Minibinder design against a Terrabacteria HAD hydrolase family protein

Target, possibly a single domain of the full protein: MSQLKLHNPGRVALLATDVDGVLTDGGMYFGPHGQAMKRFDVKDGYGLKMLQRSGVPVAWITADDSAITRARAEALRIDVVRNGVAEKLEALIQVARQLDCGMDAVVYMGDDLNDLPVCGKVGSFVAVADAVEQVHRVADAVTSAPGGYGAVRQVCEAIIEHNRRFG

Starting binder, 87 residues: SSDADAAVARFRSALAEFSDYAARNGSDPDDPEEVRLMIAAARAFKELAKKSSDDRILQRLYFDFKSLLADNGLLPLFVERRDELLA

Computed backbone of the complex, before any changes:
């Protein structure tokens, strides 16, 4: 049973996540030509598909600009991907506008200091279990699973359950 | 409905009182009056949620409230007490 509670008084209409440290454990696997691979969790992939089928689009907003992230996003048919992002909040506002979604209906998942500008500016800011302390202190909710090990799956399930209470 | 409209007005008034106090006196989560005004706004929101069936309006007003708290450094305290205040 998920213990994660979302306190939005209405339907969640968008899940947005960072990639590194949220969909991954934050590990960097470098070869002589740069970043060589990323590890993604299959449980997160299944959760994202379940969430999309329930009618909630998914966006990834990431400083990473690798072909690796694009390949994973394509395999999962992620609705919107913003790569190479320096300013997470501005990118998220643009994505929400593109999807005709108010920021008040957004759930955002983050793990590190560059996610802090998003806090207080979305319907719910959710920190992964192993997020930095500064993020934990300001998050609306915290997952029990760490990044790259089912944290996104937990949030997907919480959104689906939450939205059952709303039309 | 006039009951829901009145509840919105009461919530907006409580929120304005908090905002005006914070603007005059600075953002301080250790200031008992600032905390009292935050609590009053949260309880006014709870009463509004009882009287309104419009989830979109409730979601927007809740978002506005949290954003104001974040701007004034009170979001962590609100989150800690949210279940109590909005139960």
């Amino acid at each position: 049973m998920s213990q994660l509670k979302l306190h939005n008084p209405g339907r969640v209409a968008l899940l947005a996540t960072d990639v590194d440290g949220v969909l991954t454990d934050g590990g960097m696997y470098f070869g002589p030509h740069g970043q060589a691979m990323k590890r993604f969790d299959v449980k997160d992939g299944y959760g994202l598909k379940m969430l999309q089928r329930s009618g909630v689009p998914v966006a990834w907003i990431t400083a990473d600009d690798s072909a690796i992230t694009r390949a994973r996003a394509e395999a999962l048919r992620i609705d919107v991907v913003r790569n190479g992002v320096a300013e997470k909040l501005e990118a998220l506002i643009q994505v929400a506008r593109q999807l005709d979604c108010g920021m008040d209906a957004v759930v955002y998942m983050g793990d590190d200091l560059n996610d802090l500008p998003v806090c207080g500016k979305v319907g719910s800011f959710v920190a992964v279990a192993d997020a930095v302390e500064q993020v934990h202190r300001v998050a609306d909710a915290v997952t029990s699973a760490p990044g790259g090990y089912g944290a996104v799956r937990q949030v997907c399930e919480a959104i689906i359950e939450h939205n059952r209470r709303f039309g | 409905s006039s009951d829901a409209d009145a509840a919105v007005a009461r919530f907006r008034s409580a929120l304005a009182e908090f905002s005006d106090y914070a603007a005059r006196n600075g953002s301080d989560p250790d200031d008992p009056e600032e905390v009292r005004l935050m609590i009053a706004a949260a309880r006014a929101f709870k009463e509004l949620a009882k009287k309104s069936s419009d989830d979109r309006i409730l979601q927007r007003l809740y978002f506005d409230f949290k954003s104001l708290l974040a701007d004034n450094g009170l979001l962590p305290l609100f989150v800690e007490r949210r279940d109590e205040l909005l139960a």

The site is mostly loop, taking in target His7 to Arg11, Met103 to Ala105, Lys121 to Gly123 and Asp140, with the helical Phe166 nearby. The binder meets it chiefly through helices 3 and 4. All structures and binding outcomes here are computed, and none is measured. Each candidate is built on and compared with the parent, the best design so far. Changes are always to binder residues.

1. Ser67→Val/Val79→Leu. In helix 3, Ser67 hydrogen-bonds to target Lys121; in helix 4, Val79 rests against target Asp140. With these changes, the binder is predicted to bind far less tightly, and the parent stays. The complex cannot be modelled reliably. Valine has no hydroxyl to offer the lysine, a plausible cost, though the two changes are not separated.

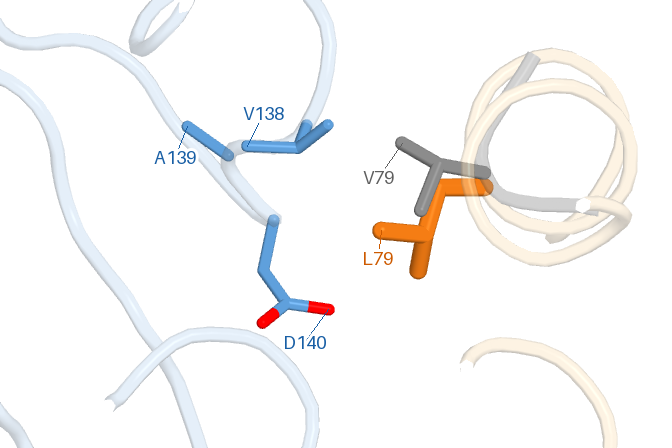
Val79→Leu beside target Val138, Ala139 and Asp140, with the old side chain gray, the new one orange and target residues blue. Only one of the repeated predictions is pictured each time, with dashes for its possible hydrogen bonds; some don't hold up in repeat predictions, and the text doesn't count them.

2. Arg56→Lys/Tyr62→Asp. Both lie in helix 3, where Arg56 only grazes target Asp104 and Tyr62 lies against target His7 and Pro9. The pair is predicted to hurt binding badly and is dropped. No dependable binding arrangement emerges. Replacing a broad ring with a small, charged group probably leaves that loop without a surface to rest on.

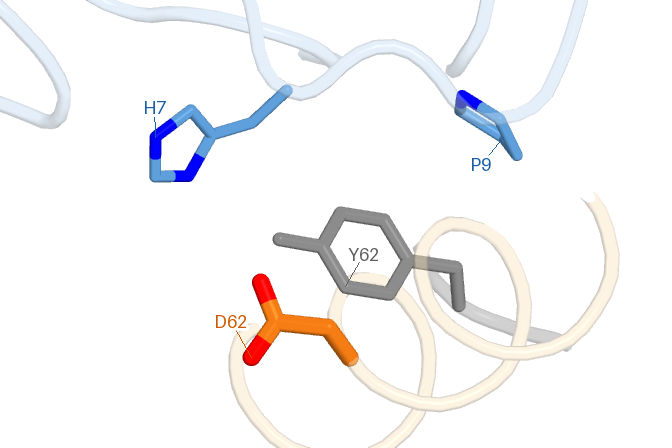
Tyr62→Asp near target His7 and Pro9.

3. Arg60→Lys/Ser67→Leu. Arg60, in helix 3, makes a backbone hydrogen bond with target Asp104, and Ser67 bonds to target Lys121. Once these changes are introduced, the predicted interaction weakens sharply, so the parent is kept. The binder's placement is too uncertain to read contacts. Leucine, like valine, cannot hydrogen-bond through its side chain, but the loss of arginine may also matter.

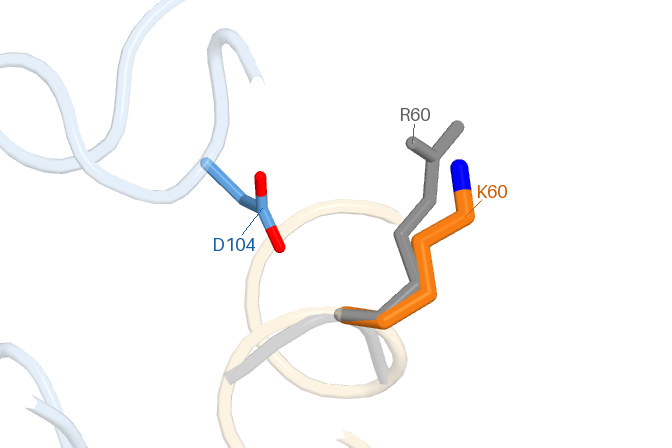
Arg60→Lys near target Asp104.

4. Pro76→Leu/Arg82→His. In helix 4, Pro76 brushes target Arg137 and Val138. Arg82 lies against and hydrogen-bonds to target His7, and holds target Asp140 by a salt bridge and a bond to its backbone. Should the binder carry this pair, its predicted affinity falls steeply, and it is set aside. Leu76 remains marginal, His82 loses hold of the target, and the binder repositions, taking Leu58 off target Pro9. Histidine is probably too short, and too seldom charged, to link the two loops.

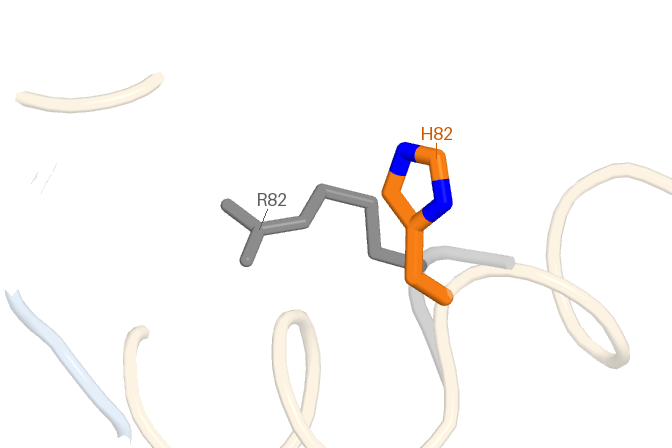
Close-up of Arg82→His.

5. Gln59→Asn/Leu86→Tyr. Gln59, in helix 3, touches target Gly10, Asp104 and Ala105 and hydrogen-bonds to the backbone of target Arg11. Leu86, at the end of helix 4, has no lasting contact. Carrying both changes, the binder is expected to attach more firmly, and this candidate becomes the parent. Asn59 lies along target His7, Asn8 and Pro9, bonding to the Asn8 backbone, while Tyr86 stays clear. The shorter amide may fit this loop better, though an indirect contribution from Tyr86 is possible.

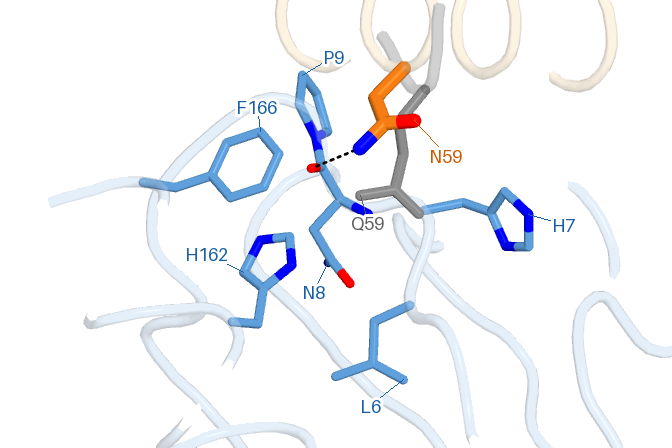
Gln59→Asn with target His7, Asn8, Pro9 and their neighbors.

6. Arg60→Tyr/Lys66→Glu. Arg60 now touches target Pro9 and forms a salt bridge with target Asp104. Lys66, also in helix 3, touches target Gly120, bonds to the backbone of target Val122 and Gly123, and pairs with target Asp140. Think of this as a large predicted downgrade; the parent stands. No credible complex results. Both positive charges are gone, and glutamate would be expected to repel Asp140 and offer the backbone carbonyls no donor.

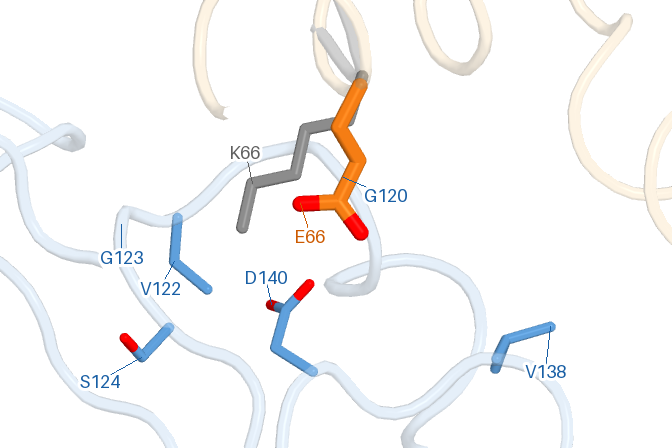
Lys66→Glu among target Gly120, Val122, Gly123 and Asp140.

7. Arg60→Lys/Ala70→Ser. Arg60 pairs with target Asp104, while Ala70, in helix 3, sits against target Gly120. With these changes, modelled binding is much looser, and neither is kept. Ser70 retains the Gly120 contact and adds a hydrogen bond to the target Cys119 backbone, but Lys60 only skims target Pro9. The lost salt bridge is the likelier cause, suggesting that charge alone cannot replace arginine's reach and geometry.

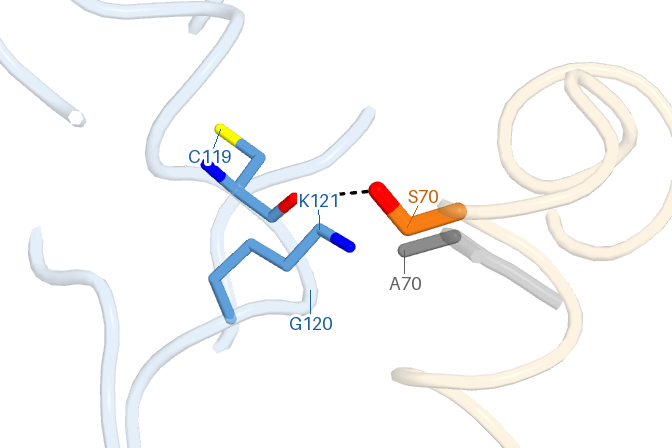
Ala70→Ser beside target Cys119, Gly120 and Lys121.

8. Tyr62→Trp/Lys66→Arg. In this parent, Tyr62 touches target His7 and hydrogen-bonds to target Asp140, and Lys66 engages both Asp140 and the backbone of target Val122 and Gly123. The combination is computed to hurt binding and is discarded. Trp62 makes no lasting contact. Arg66 keeps the salt bridge but bonds to the target Val138 backbone instead. Both larger side chains seem to fit poorly despite their similar chemistry.

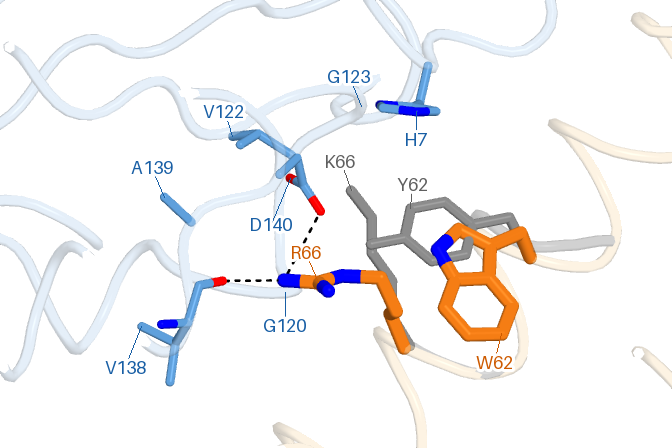
Tyr62→Trp/Lys66→Arg near target His7, Gly123, Val138 and Asp140.

9. Lys66→Arg/Ala70→Tyr. Both original residues touch target Gly120, with Lys66 also making its backbone bonds and salt bridge. Once the pair is introduced, the predicted interaction weakens greatly, leaving the parent in place. Tyr70 spreads over target Cys119 to Lys121 and bonds to the target Pro117 backbone, while Arg66 retains only the bridge to target Asp140. The added surface apparently fails to offset the lost lysine bonds, and the ring may itself crowd the loop.

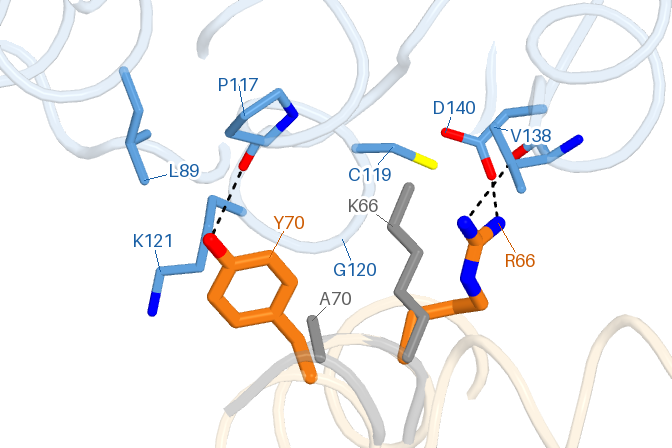
Lys66→Arg/Ala70→Tyr near target Pro117, Cys119, Gly120, Lys121 and Asp140.

10. Tyr62→Ile/Lys66→Ser. These residues share target Asp140, with Tyr62 also reaching target His7 and Lys66 the loop around target Gly123. Should the binder carry both changes, its expected affinity drops a long way, and the candidate is not retained. Its position on the target is unresolved. Isoleucine lacks the hydroxyl and serine the length and charge, so Asp140 probably loses both partners.

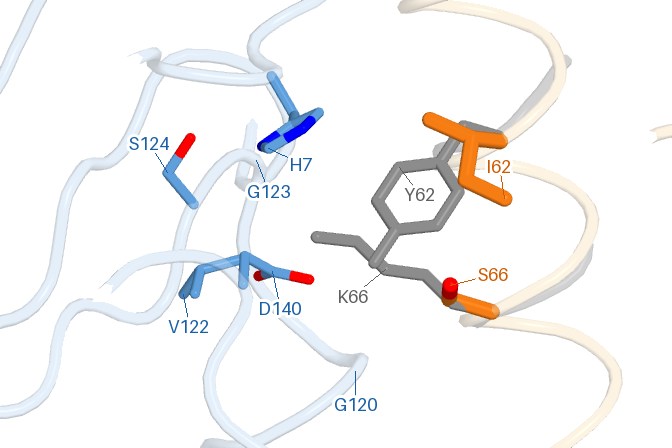
Tyr62→Ile/Lys66→Ser near target His7, Val122, Gly123 and Asp140.

11. Leu15→Asn/Val79→Leu. Leu15, in helix 1, has no lasting contact, and Val79 now leans on target Arg137. Carrying these changes, the binder is predicted to attach more firmly, and it becomes the parent. Asn15 stays off the target. Leu79 settles against target Val138 and Asp140, while binder Leu75 loses its packing against target Cys119. Leucine's extra reach may seat helix 4 better, although Asn15 could act indirectly. The same leucine appears in candidate 1, which casts more suspicion on Val67 there.

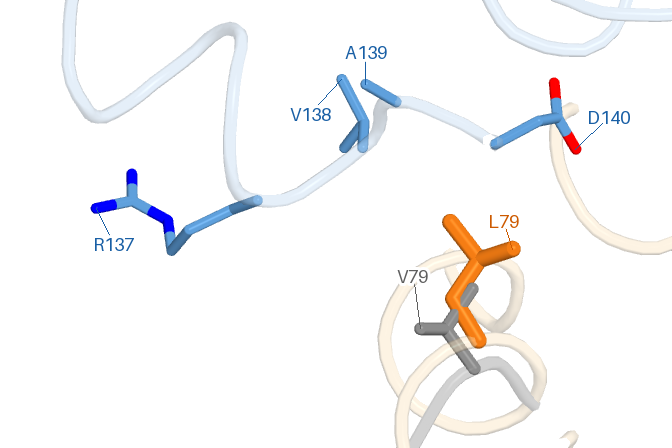
Val79→Leu alongside target Arg137, Val138, Ala139 and Asp140.

12. Leu58→Pro/Arg82→Lys. Leu58, in helix 3, rests on target Pro9, and Arg82 links target His7 and Asp140. Think of this pair as a major downgrade in predicted binding; it is dropped. Pro58 loses contact and Lys82 only grazes target Arg137 and Ala139. The binder moves, with its Asp55 and Arg56 engaging target Arg165. Proline may distort the helix, and lysine lacks the broad guanidinium group that presumably serves both partners.

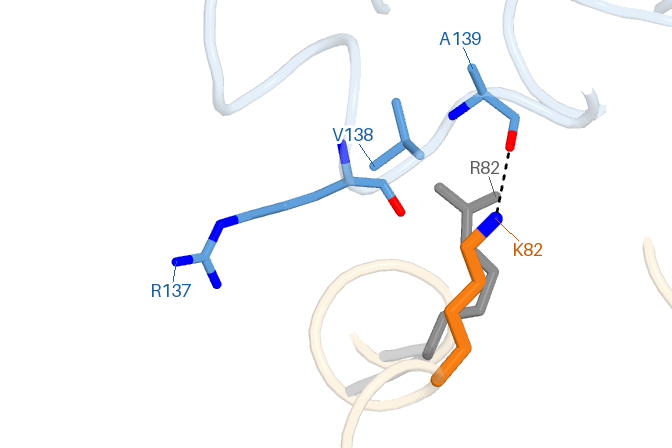
Arg82→Lys near target Arg137, Val138 and Ala139.

13. Arg82→Lys/Asp83→Trp. Arg82 holds target His7 and Asp140, while its helix 4 neighbor Asp83 only brushes His7. With these changes, the binder appears in the model to bind much less tightly, so the parent stays. Neither new residue keeps a contact, and the binder slides, pulling Phe45 off target Pro9. Lysine again fails to take over arginine's bonds, this time with no proline introduced.

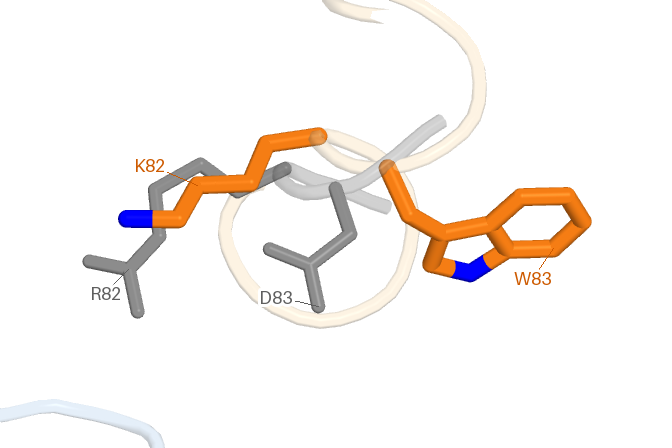
Close-up of Arg82→Lys/Asp83→Trp.

14. Glu17→Ala/Pro76→Glu. Glu17, in helix 1, makes no lasting contact, and Pro76 now sits against target Val138. The pair is predicted to hurt binding severely and is not carried forward. Neither replacement holds the target, and the binder reorients, with Asp55 leaving target Gly10 and Arg11. A charged side chain probably suits the nonpolar valine poorly, and proline's rigidity may also help position helix 4.

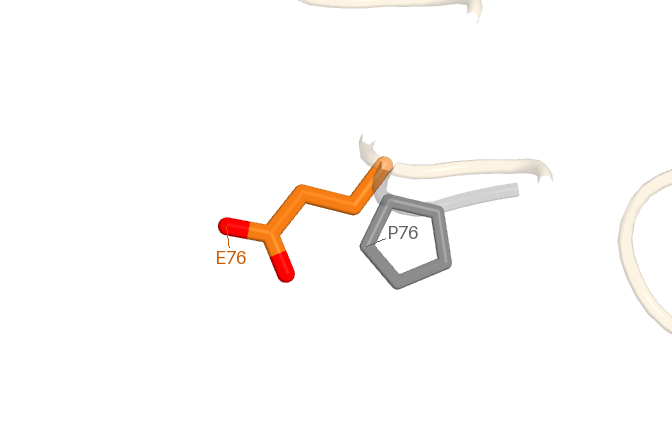
Close-up of Pro76→Glu.

15. Ser67→Val/Arg82→Gln. Ser67 bonds to target Lys121, and Arg82 to target His7 and Asp140. Once both are changed, the modelled interaction weakens drastically, and the parent is retained. Val67 only skims target Gly120, Gln82 disengages, and the binder shifts so that Arg56 meets target Phe166. Losing polar anchors on both helices is the likely reason; glutamine can hydrogen-bond but cannot form a salt bridge.

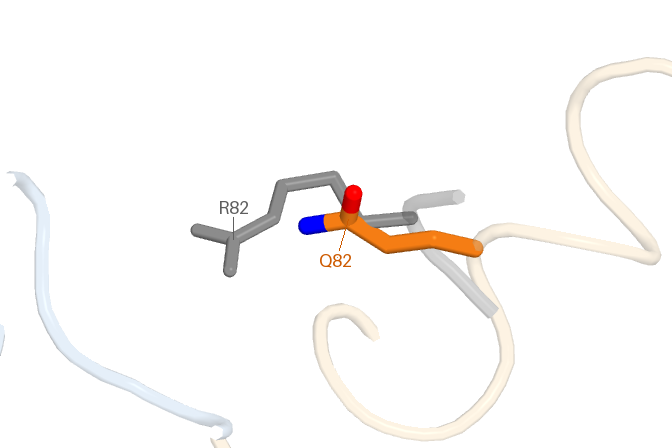
Close-up of Arg82→Gln.

16. Glu34→Ala/Ser67→Val. Glu34, in helix 2, has no persistent contact, while Ser67 bonds to target Lys121. Should the binder carry this pair, its computed affinity falls sharply, and the pair is discarded. Ala34 stays off the target, Val67 again only grazes target Gly120, and the binder is displaced. An effect of Ala34 on the fold remains possible, but the missing hydroxyl is common to every candidate altered at position 67.

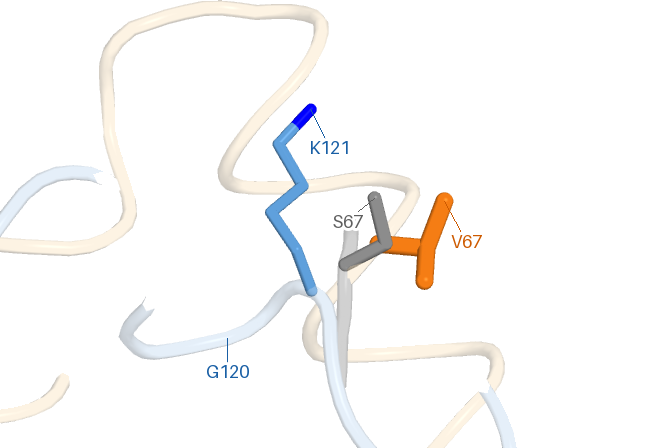
Ser67→Val near target Gly120 and Lys121.

17. Leu58→Ile/Tyr62→Gln. Both residues lie against target Pro9 in this parent. Carrying these changes, the binder is expected to attach less firmly, and the parent stands. Ile58 loses contact, Gln62 just reaches target His7, and binder Phe45 also leaves Pro9 as the complex rearranges. The proline seems to need a closely shaped nonpolar cradle, which the new pair does not provide.

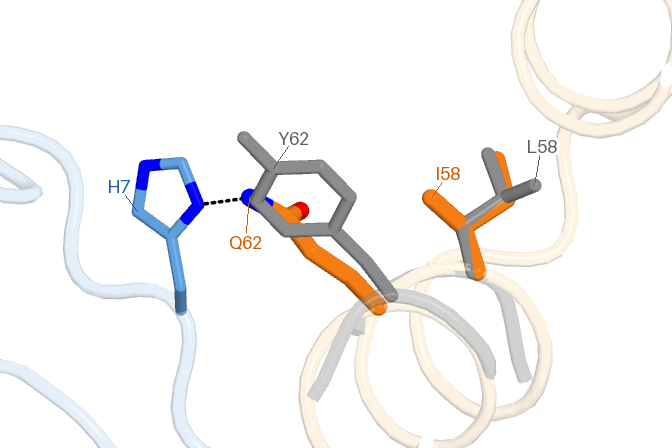
Leu58→Ile/Tyr62→Gln near target His7.

18. Tyr62→Leu/Leu75→Phe. Tyr62 covers target Pro9, and Leu75, in helix 4, lightly touches target Cys119, Gly120 and Val138. Think of this as a steep predicted downgrade, which leaves the parent unchanged. Phe75 gains closer contact with Cys119 and Gly120, but Leu62 only brushes target His7, and the binder tips toward target Arg165 and Phe166. Hydrophobicity alone seems not to replace tyrosine, although the bulkier Phe75 may also drive the movement.

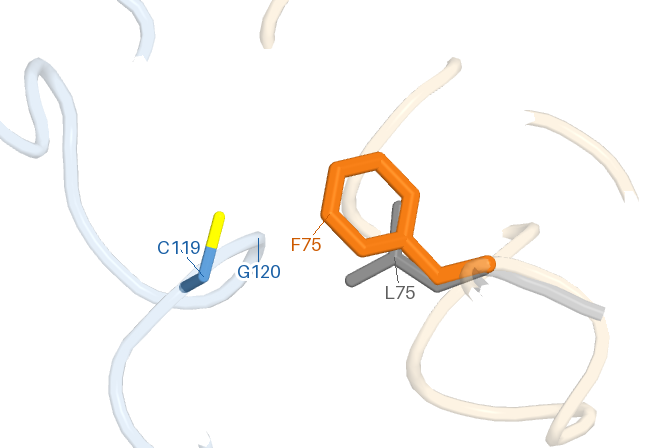
Leu75→Phe beside target Cys119 and Gly120.

The best design is candidate 11, carrying Leu15→Asn/Gln59→Asn/Val79→Leu/Leu86→Tyr. It is predicted to bind far better than the start, with a confidently modelled interface.

Final binder: SSDADAAVARFRSANAEFSDYAARNGSDPDDPEEVRLMIAAARAFKELAKKSSDDRILNRLYFDFKSLLADNGLLPLFLERRDELYA

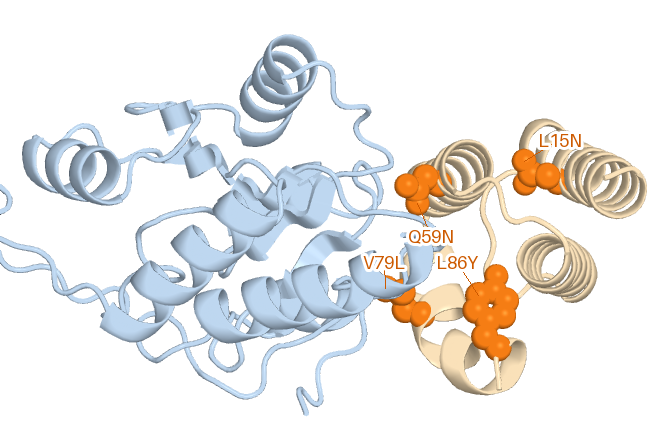
The whole final complex, with the target pale blue, the binder pale orange and side chains that differ from the start as orange spheres.

The predictions favor a binder with well-placed charges along helices 3 and 4: arginine at 82 linking target His7 and Asp140, lysine at 66 joining Asp140 to the target Gly123 backbone, and arginine at 60 facing target Asp104. Target Lys121 is met by a small hydroxyl at binder 67 and a carboxylate at 71. Binder Asn59 and Asp55 supply hydrogen bonds to the backbone around target Gly10 and Arg11.

The favored nonpolar contacts are binder Phe45, Leu58 and Tyr62 around target Pro9, Phe63 against target Met103 and Val122, a small Ala70 against target Gly120, and Pro76 and Leu79 against target Val138. Since all changes come in pairs, these preferences are inferences, and the untouched positions are supported only by their contacts. The predictions argue against exchanging lysine and arginine at 60, 66 or 82, putting a hydrophobe at 67, replacing Tyr62, or adding bulk at the rim at the expense of these anchors.